Side-chain swaps in a nanobody directed at a TraR/DksA family regulator

The site on this TraR/DksA family transcriptional regulator from Gammaproteobacteria posed a problem of mixed chemistry. Two helical stretches and an adjoining loop placed nonpolar side chains among hydroxyl and charged groups, so a binder had to cover greasy surface while accommodating polar atoms that would otherwise face water. All structures and binding effects described here were computed, and none was measured.

Target sequence: MLSDKQVKHYYQKLMTLKQELQDDIELAQDSAKTVELDQTSTGRVSRGDALQQQAMAKAGLERDQKRFIKVIKALSRISDDDYGWCLRCDEPISEKRLEIMPEAEFCIDCEAKKETQQS

Starting nanobody: DVQLVESGGGLVQPGGSLRLSCAASGFTFSDYSFGWFRQAPGKEREFIGGIFPIGGLTYYAVSVKGRFTISRDNSKNTLYLQMNSLRPEDTAVYYCAASLSLGVRNEESYDYWGQGTLVTVSS

Computed backbone of the complex, before any changes:
């Protein structure tokens, strides 16, 4: 069970992560605009290279957006006094895992089972 | 020595707006989460919304989302509740409350409570 001080620690990490993801999402959107502008001006980048760069930027943006949603959900669980519990088994998520991934929704064991069942 | 004092309550017509204030003293305002609660005659006290100490993140009950807005001014040690599009069912005594916990939706997490201010929505 997490103490109030521990929950505040993870809250601060989540808020920092939220801001970092917001900045990264905005930068990725601006970078996509810059690639489009380079293609429309005098572009010496081949069409295949330009499409690959755009696909990589879009994939990065989608990963950041998905992670951002998990951060928002974790903050909502804090507001419900329900943070730090695995959504599948209701066991505590380890402090070691939360320190690395404060937005984690599952304990390591349930995350492993989820990946096995999906493959 | 801790005080939370609500003000700004009164009579307002349906569709109207009202802004409540909650003046806080006796603790470090910026360290606390705050909540607004209300209690209609003959009913249990209900959570309206809450606000975190850092970042100002807010959460609302479904019944008031989109109509009510919580804000805080750490320089004035004051919490606000802006109420728009008021309805007769919003008639209640409104309370502010303070907690060091981030469980703003949980009424039992709050350590300090104001005495309340009456809001009446009637034509």
């Amino acid at each position: 069970m997490l103490s109030d001080k521990q929950v505040k620690h993870y809250y601060q990490k989540l808020m920092t992560l939220k801001q970092e993801l917001q900045d990264d999402i905005e930068l990725a959107q601006d970078s996509a605009k810059t690639v489009e502008l380079d293609q429309t001006s005098t572009g010496r980048v081949s069409r295949g290279d330009a499409l690959q760069q755009q696909a990589m930027a879009k994939a990065g943006l989608e990963r950041d957006q998905k992670r951002f949603i998990k951060v928002i959900k974790a903050l909502s669980r804090i507001s419900d006094d329900d943070y730090g519990w695995c959504l599948r088994c209701d066991e505590p998520i380890s402090e070691k895992r939360l320190e690395i991934m404060p937005e984690a929704e599952f304990c390591i064991d349930c995350e492993a089972k989820k990946e096995t069942q999906q493959s | 020595d801790v005080q939370l004092v609500e003000s700004g309550g009164g009579l307002v017509q349906p569709g109207g707006s009202l802004r409540l204030s909650c003046a806080a003293s006796g603790f470090t305002f910026s360290d606390y989460s705050f909540g607004w609660f209300r209690q209609a005659p003959g009913k249990e006290r209900e959570f309206i919304g809450g606000i975190f100490p850092i970042g100002g993140l807010t959460y609302y009950a479904v019944s008031v989302k989109g109509r009510f807005t919580i804000s805080r001014d750490n320089s004035k040690n004051t919490l606000y509740l802006q109420m728009n599009s008021l309805r007769p069912e919003d008639t209640a005594v409104y309370y502010c409350a303070a907690s060091l916990s981030l469980g703003v939706r949980n009424e039992e997490s709050y350590d300090y409570w104001g005495q309340g201010t009456l809001v009446t929505v009637s034509s």

Residues were numbered sequentially along each chain, without an antibody numbering scheme. Each variant was made from the template, meaning the best design up to that point, and compared with it.

The first variant, F52L+Y59Q, altered the binder's CDR2 loop. Phe52 had rested against target Tyr11, Ile78 and Ser79, while Tyr59 had hydrogen-bonded to the backbone of target Leu75 and Ser76 and lain against Ser76 and Ser79. The pair was predicted to destabilize the complex. No reliable binding geometry emerged, perhaps because aromatic surface was lost, though neither swap could be blamed individually.

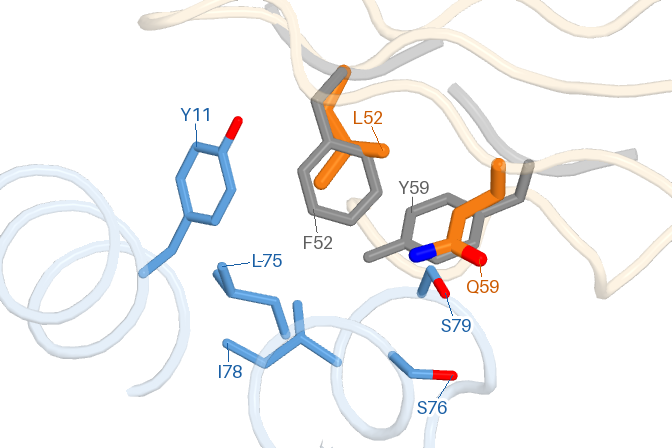
F52L+Y59Q is shown with old side chains in gray, new ones in orange, and target Tyr11, Leu75, Ser76, Ile78 and Ser79 in blue. These views use one predicted model apiece and draw its polar contacts as dashes; a bond that most other predictions lack is treated as absent in the text.

R105P replaced a CDR3 arginine that had shared a backbone hydrogen bond with target Ser79, pressed against Ser79 and Asp80, and formed a salt bridge with Asp80. The swap was predicted to be severely damaging. The nanobody could not be placed with confidence. Proline lacks an amide hydrogen and restricts the backbone, so it may have distorted the loop as well as removing the arginine's contacts.

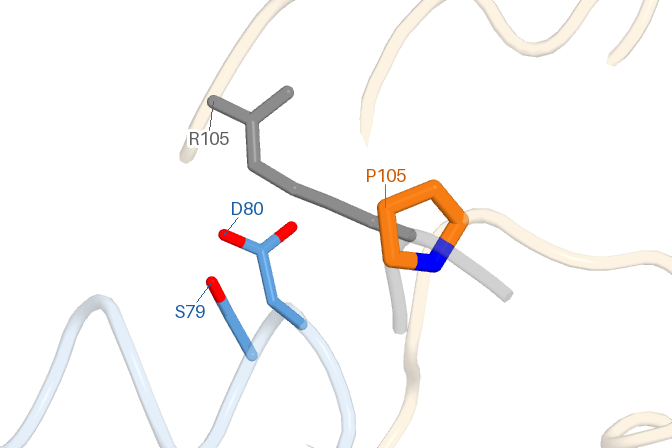
R105P is overlaid on the template's pose beside target Ser79 and Asp80.

S33T added a methyl group to a CDR1 serine that had no persistent contact with the target. It was predicted to destabilize the complex. The binding mode became uncertain, a result that direct contacts did not explain.

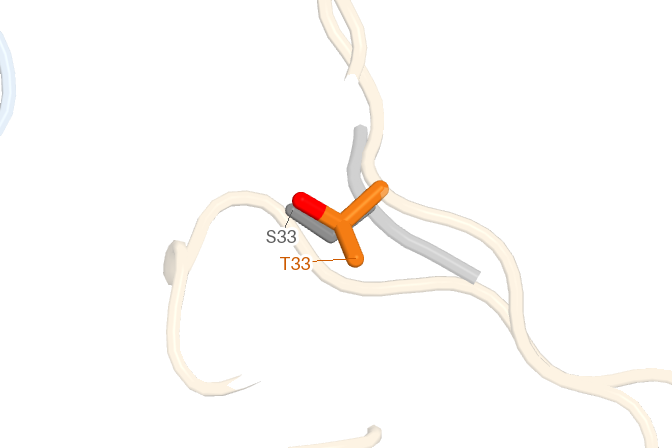
S33T is shown with no target residue near enough to be drawn.

Y59H+R105H put histidines in place of the tyrosine bonded to target Leu75 and Ser76 and the arginine paired with target Asp80. A large destabilization was predicted, with no dependable pose. The shorter histidines may have failed to reach these partners, although their effects were not separated here.

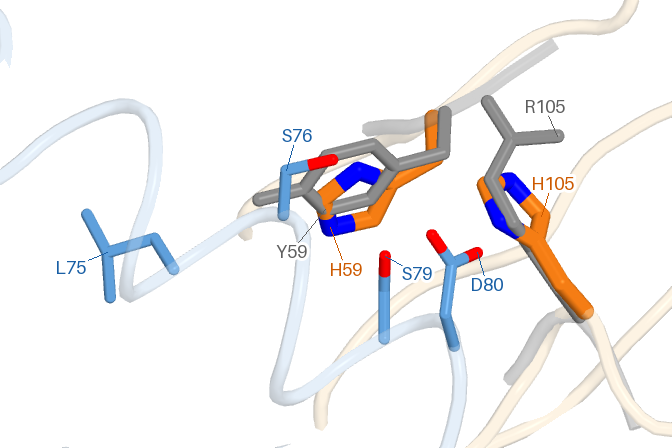
Y59H+R105H is shown with target Leu75, Ser76, Ser79 and Asp80.

V104I+N106R changed two CDR3 residues. Val104 had contacted target Ser79 and shared a backbone hydrogen bond with it, whereas Asn106 had only grazed target Ser79 and Asp81. The pair was predicted to be tolerated, with no clear gain, and was not kept. Ile104 preserved the valine's contacts, as suits a similar side chain and a main-chain bond, and Arg106 lay against target Asp80.

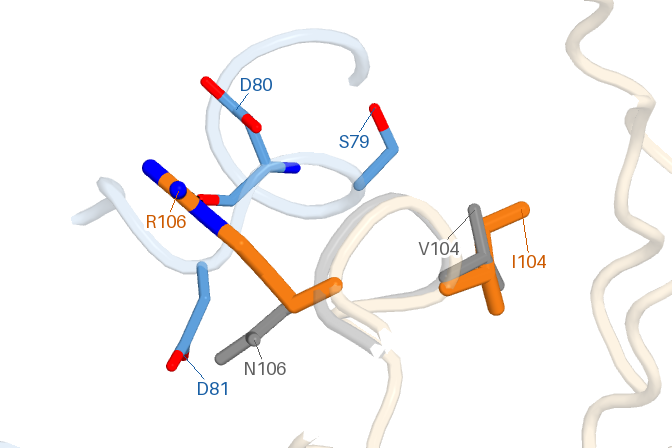
V104I+N106R is shown with target Ser79, Asp80 and Asp81.

R105Y introduced an aromatic ring where arginine had stretched along target Ser79 and Asp80. It was predicted to be highly damaging, and no trustworthy contacts could be assigned. Bulk alone apparently could not replace a flexible, positively charged side chain.

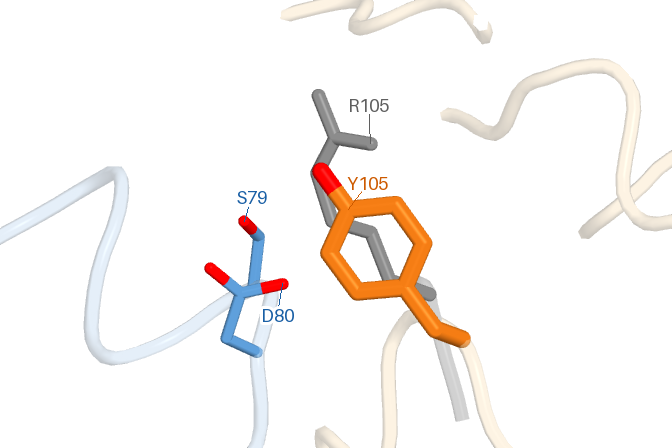
R105Y is overlaid on the template's pose near target Ser79 and Asp80.

R105N exchanged the same arginine, the partner of target Ser79 and Asp80, for a small neutral amide. This was predicted to destabilize the complex greatly. The pose was unresolved, suggesting that hydrogen-bonding ability was insufficient without arginine's reach or charge.

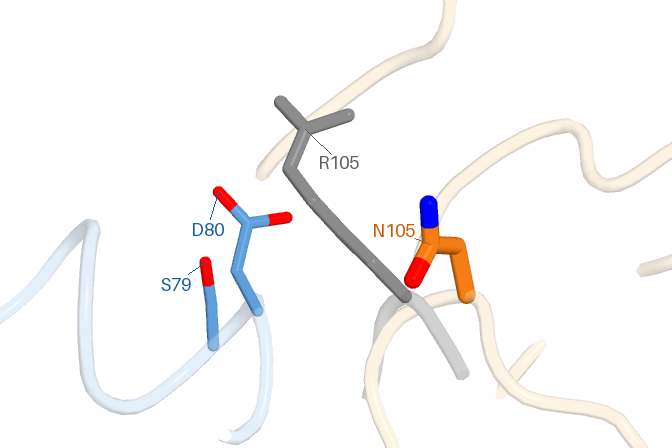
R105N is superimposed on the template's pose with target Ser79 and Asp80.

L57I+R105E moved the branch point of a CDR2 leucine that had touched target Leu75 and reversed the charge facing target Asp80. The combination was predicted to be severely damaging and gave no settled arrangement. Repulsion between glutamate and Asp80 was plausible, and the loss of arginine could have sufficed, so the effect of Ile57 remained unknown.

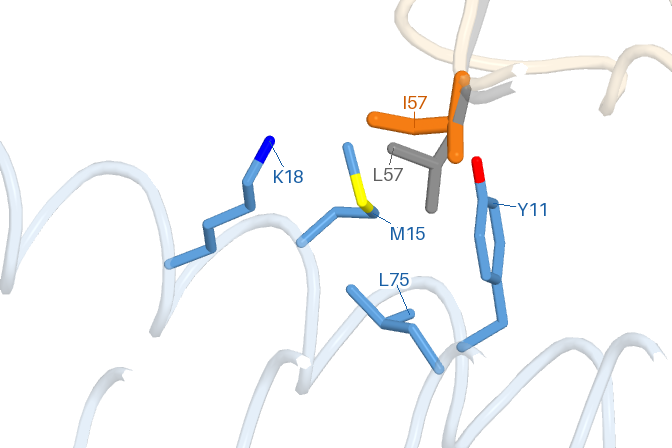
L57I is overlaid on the template's pose among target Tyr11, Met15, Lys18 and Leu75.

Y59S+R105Y shortened the residue that had reached the backbone of target Leu75 and Ser76 and replaced the arginine beside target Asp80. The prediction was a strongly destabilized complex of uncertain geometry. Because R105Y alone had done similar harm, little could be inferred about Ser59.

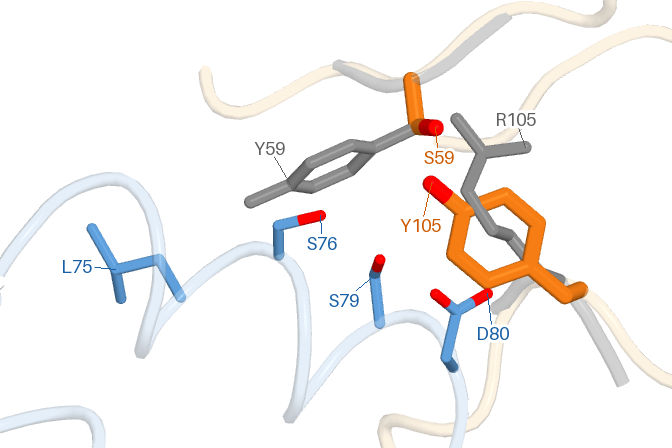
Y59S+R105Y is overlaid on the template's pose with target Leu75, Ser76, Ser79 and Asp80.

Y59R+S101T replaced the tyrosine lying over target Ser76 and Ser79, together with a CDR3 serine that had brushed target Asp4. These swaps were predicted to be damaging. No clear pose remained. A flexible arginine may have been a poor substitute for a rigidly presented hydroxyl, but Thr101 could also have contributed.

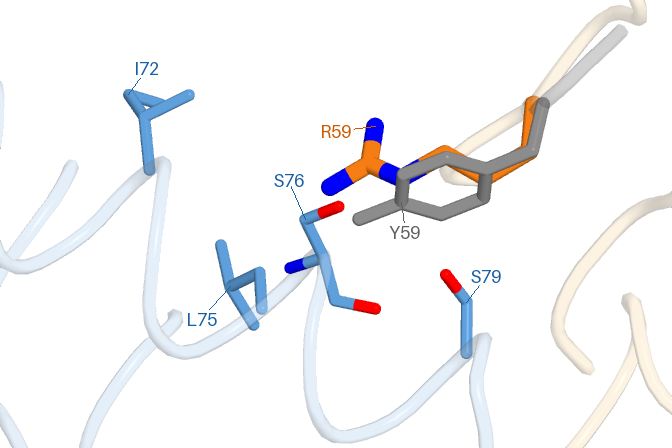
Y59R is shown with target Ile72, Leu75, Ser76 and Ser79.

Y59L+G103Y removed the hydroxyl directed at the backbone of target Leu75 and Ser76 and enlarged a CDR3 glycine that had skimmed target Ile78, Ser79 and Asp81. The variant was predicted to destabilize the complex greatly and could not be reliably positioned. Lost hydrogen bonds, crowding by the new ring, or both were possible causes.

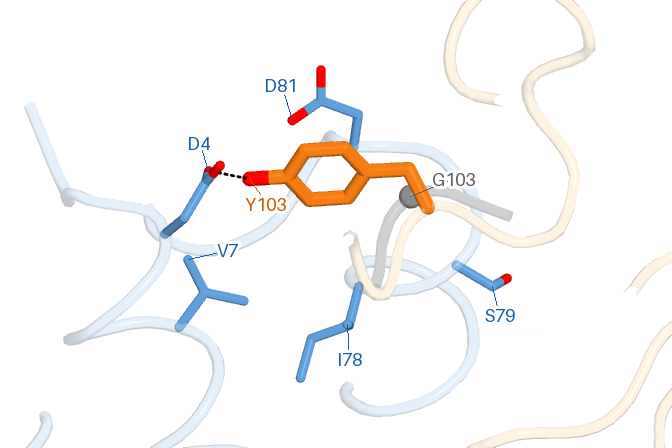
G103Y is shown with target Asp4, Val7, Ile78, Ser79 and Asp81.

F52V+L102V shrank two nonpolar binder residues. Both had contacted target Tyr11 and Ile78, with Phe52 also meeting Ser79 and Leu102 meeting Val7 and Lys8. The pair was predicted to be highly damaging. No convincing interface formed, probably because the short valines together covered too little of this hydrophobic patch.

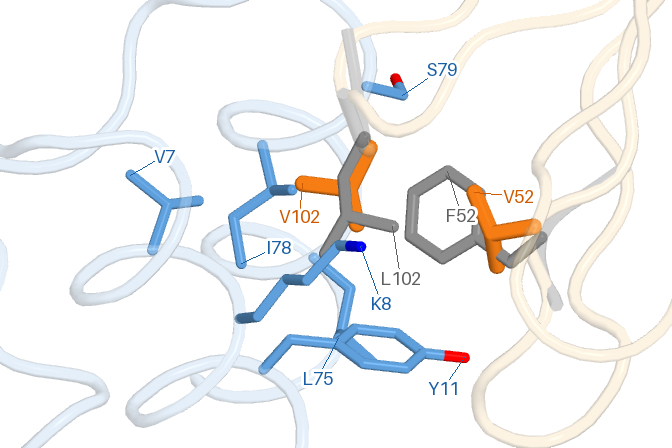
F52V+L102V is overlaid on the template's pose with target Val7, Lys8, Tyr11, Leu75, Ile78 and Ser79.

L100Y+N106R replaced a CDR3 leucine whose backbone had hydrogen-bonded to target Lys8, along with the asparagine at the fringe of target Ser79 and Asp81. The pair was predicted to stabilize the complex and entered the template. Tyr100 kept the bond and added contact with target Asp4, while Arg106 met target Asp80. The earlier neutral result for V104I+N106R hinted that the tyrosine mattered, but neither swap was tested alone.

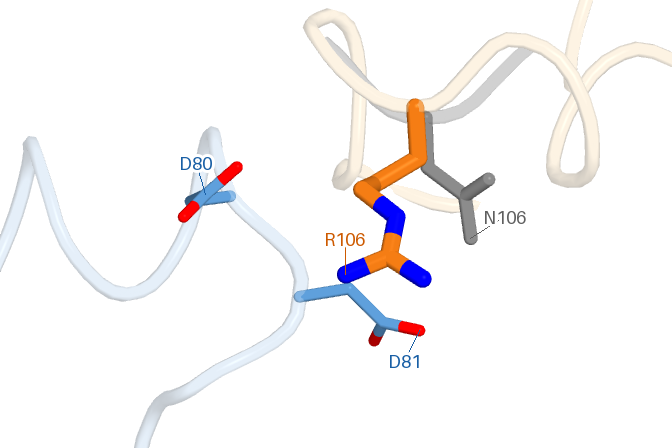
N106R is shown with target Asp80 and Asp81.

S101F placed a large ring where the binder's serine had made only glancing contact with target Asp4. It was predicted to be severely damaging. The binding mode was undefined, possibly because this part of the loop had little room for a bulky nonpolar group.

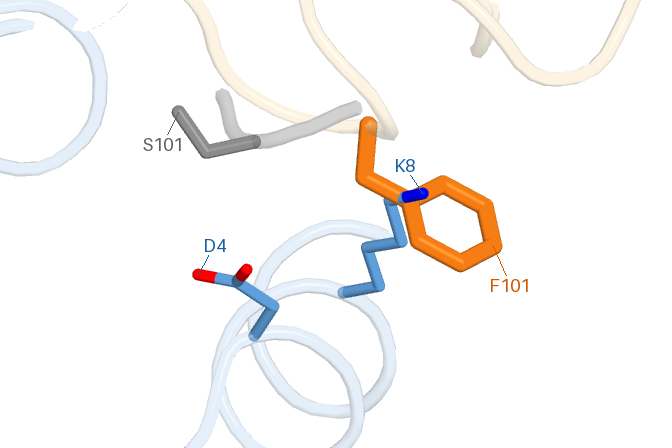
S101F is overlaid on the template's pose near target Asp4 and Lys8.

R105H altered an arginine that, in the current template, hydrogen-bonded to target Ser76 and Ser79 and lay against Ser79 and Asp80 without a salt bridge. The swap was predicted to destabilize the complex greatly, leaving no credible pose. Arginine's value therefore seemed to extend beyond ion pairing to its length and hydrogen-bond donors.

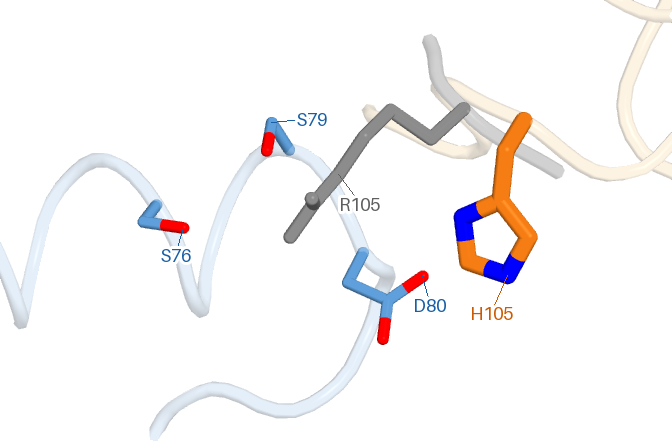
R105H is overlaid on the template's pose with target Ser76, Ser79 and Asp80.

S109R lengthened a CDR3 residue that had made no lasting contact with the target. It was predicted to be advantageous and was carried forward. Arg109 formed salt bridges with target Asp4 and Asp81 and rested against Asp81. These likely outweighed the accompanying losses: binder Ile54 left target Gln12, binder Tyr100 left target Asp4, and binder Tyr59 lost its bond to the backbone of target Ser76.

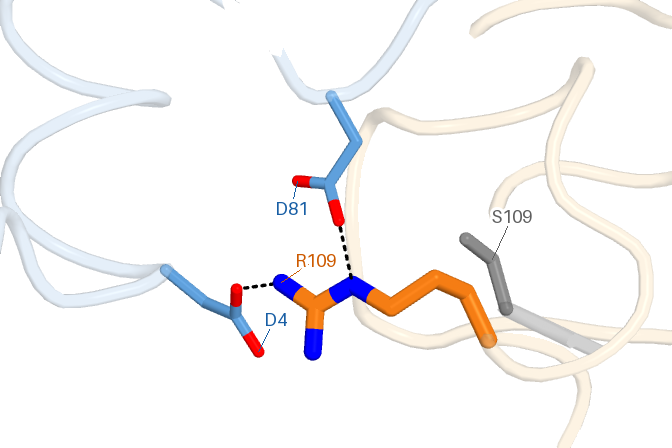
S109R is shown with target Asp4 and Asp81.

F52M+G103A replaced the ring set against target Tyr11, Ile78 and Ser79 and added a methyl group to the glycine near target Ile78, Ser79 and Asp81. The pair was predicted to stabilize the complex and was retained. Met52 contacted Tyr11 and Ser79 but not Ile78, and Ala103 settled against Asp81. Binder Ile54 regained target Gln12, and binder Tyr59 recovered its bond to target Ser76. A flexible methionine and a small space-filling group may have improved the seating, though the credit could not be divided.

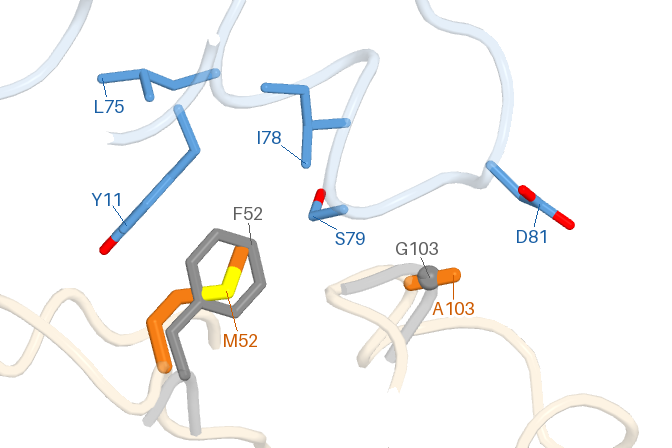
F52M+G103A is shown with target Tyr11, Leu75, Ile78, Ser79 and Asp81.

The best design overall carried F52M+L100Y+G103A+N106R+S109R. It was predicted to be far better than the starting nanobody, and its interface was modelled with confidence.

Final sequence: DVQLVESGGGLVQPGGSLRLSCAASGFTFSDYSFGWFRQAPGKEREFIGGIMPIGGLTYYAVSVKGRFTISRDNSKNTLYLQMNSLRPEDTAVYYCAASYSLAVRREERYDYWGQGTLVTVSS

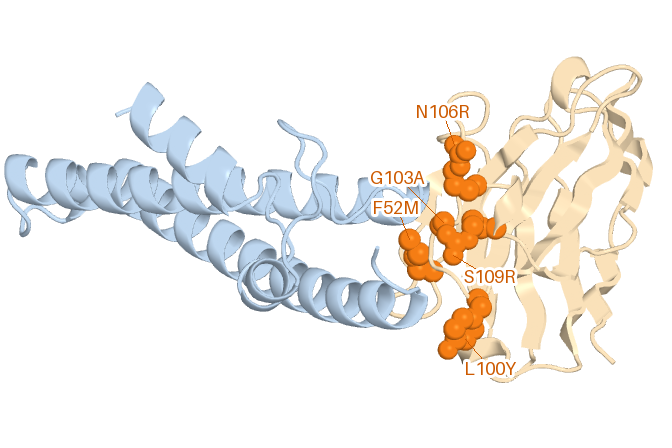
The whole final complex is shown with the target in pale blue, the binder in pale orange, and side chains that differ from the start as orange spheres.

Taken together, the predictions favored a nonpolar center with a positively charged rim. At the center, binder Met52, Ile54, Leu57 and Leu102 covered the patch around target Val7, Tyr11, Met15, Leu75 and Ile78. Binder Tyr59 bonded to the backbone of target Leu75 and Ser76, while the binder's own backbone engaged target Lys8 from positions 31 and 100, Tyr11 from 54, and Ser79 from 104 and 105. At the rim, arginine was clearly preferred at binder position 105, beside target Ser79 and Asp80, and at 109, bridging target Asp4 and Asp81. Tyr100 with Arg106, and Met52 with Ala103, were favored as pairs.

The predictions argued most firmly against replacing binder Arg105 or placing a large ring at 101, and they also disfavored threonine at 33. On the weaker evidence of paired swaps, they favored keeping Tyr59, keeping position 103 small, and avoiding short side chains at 52 and 102.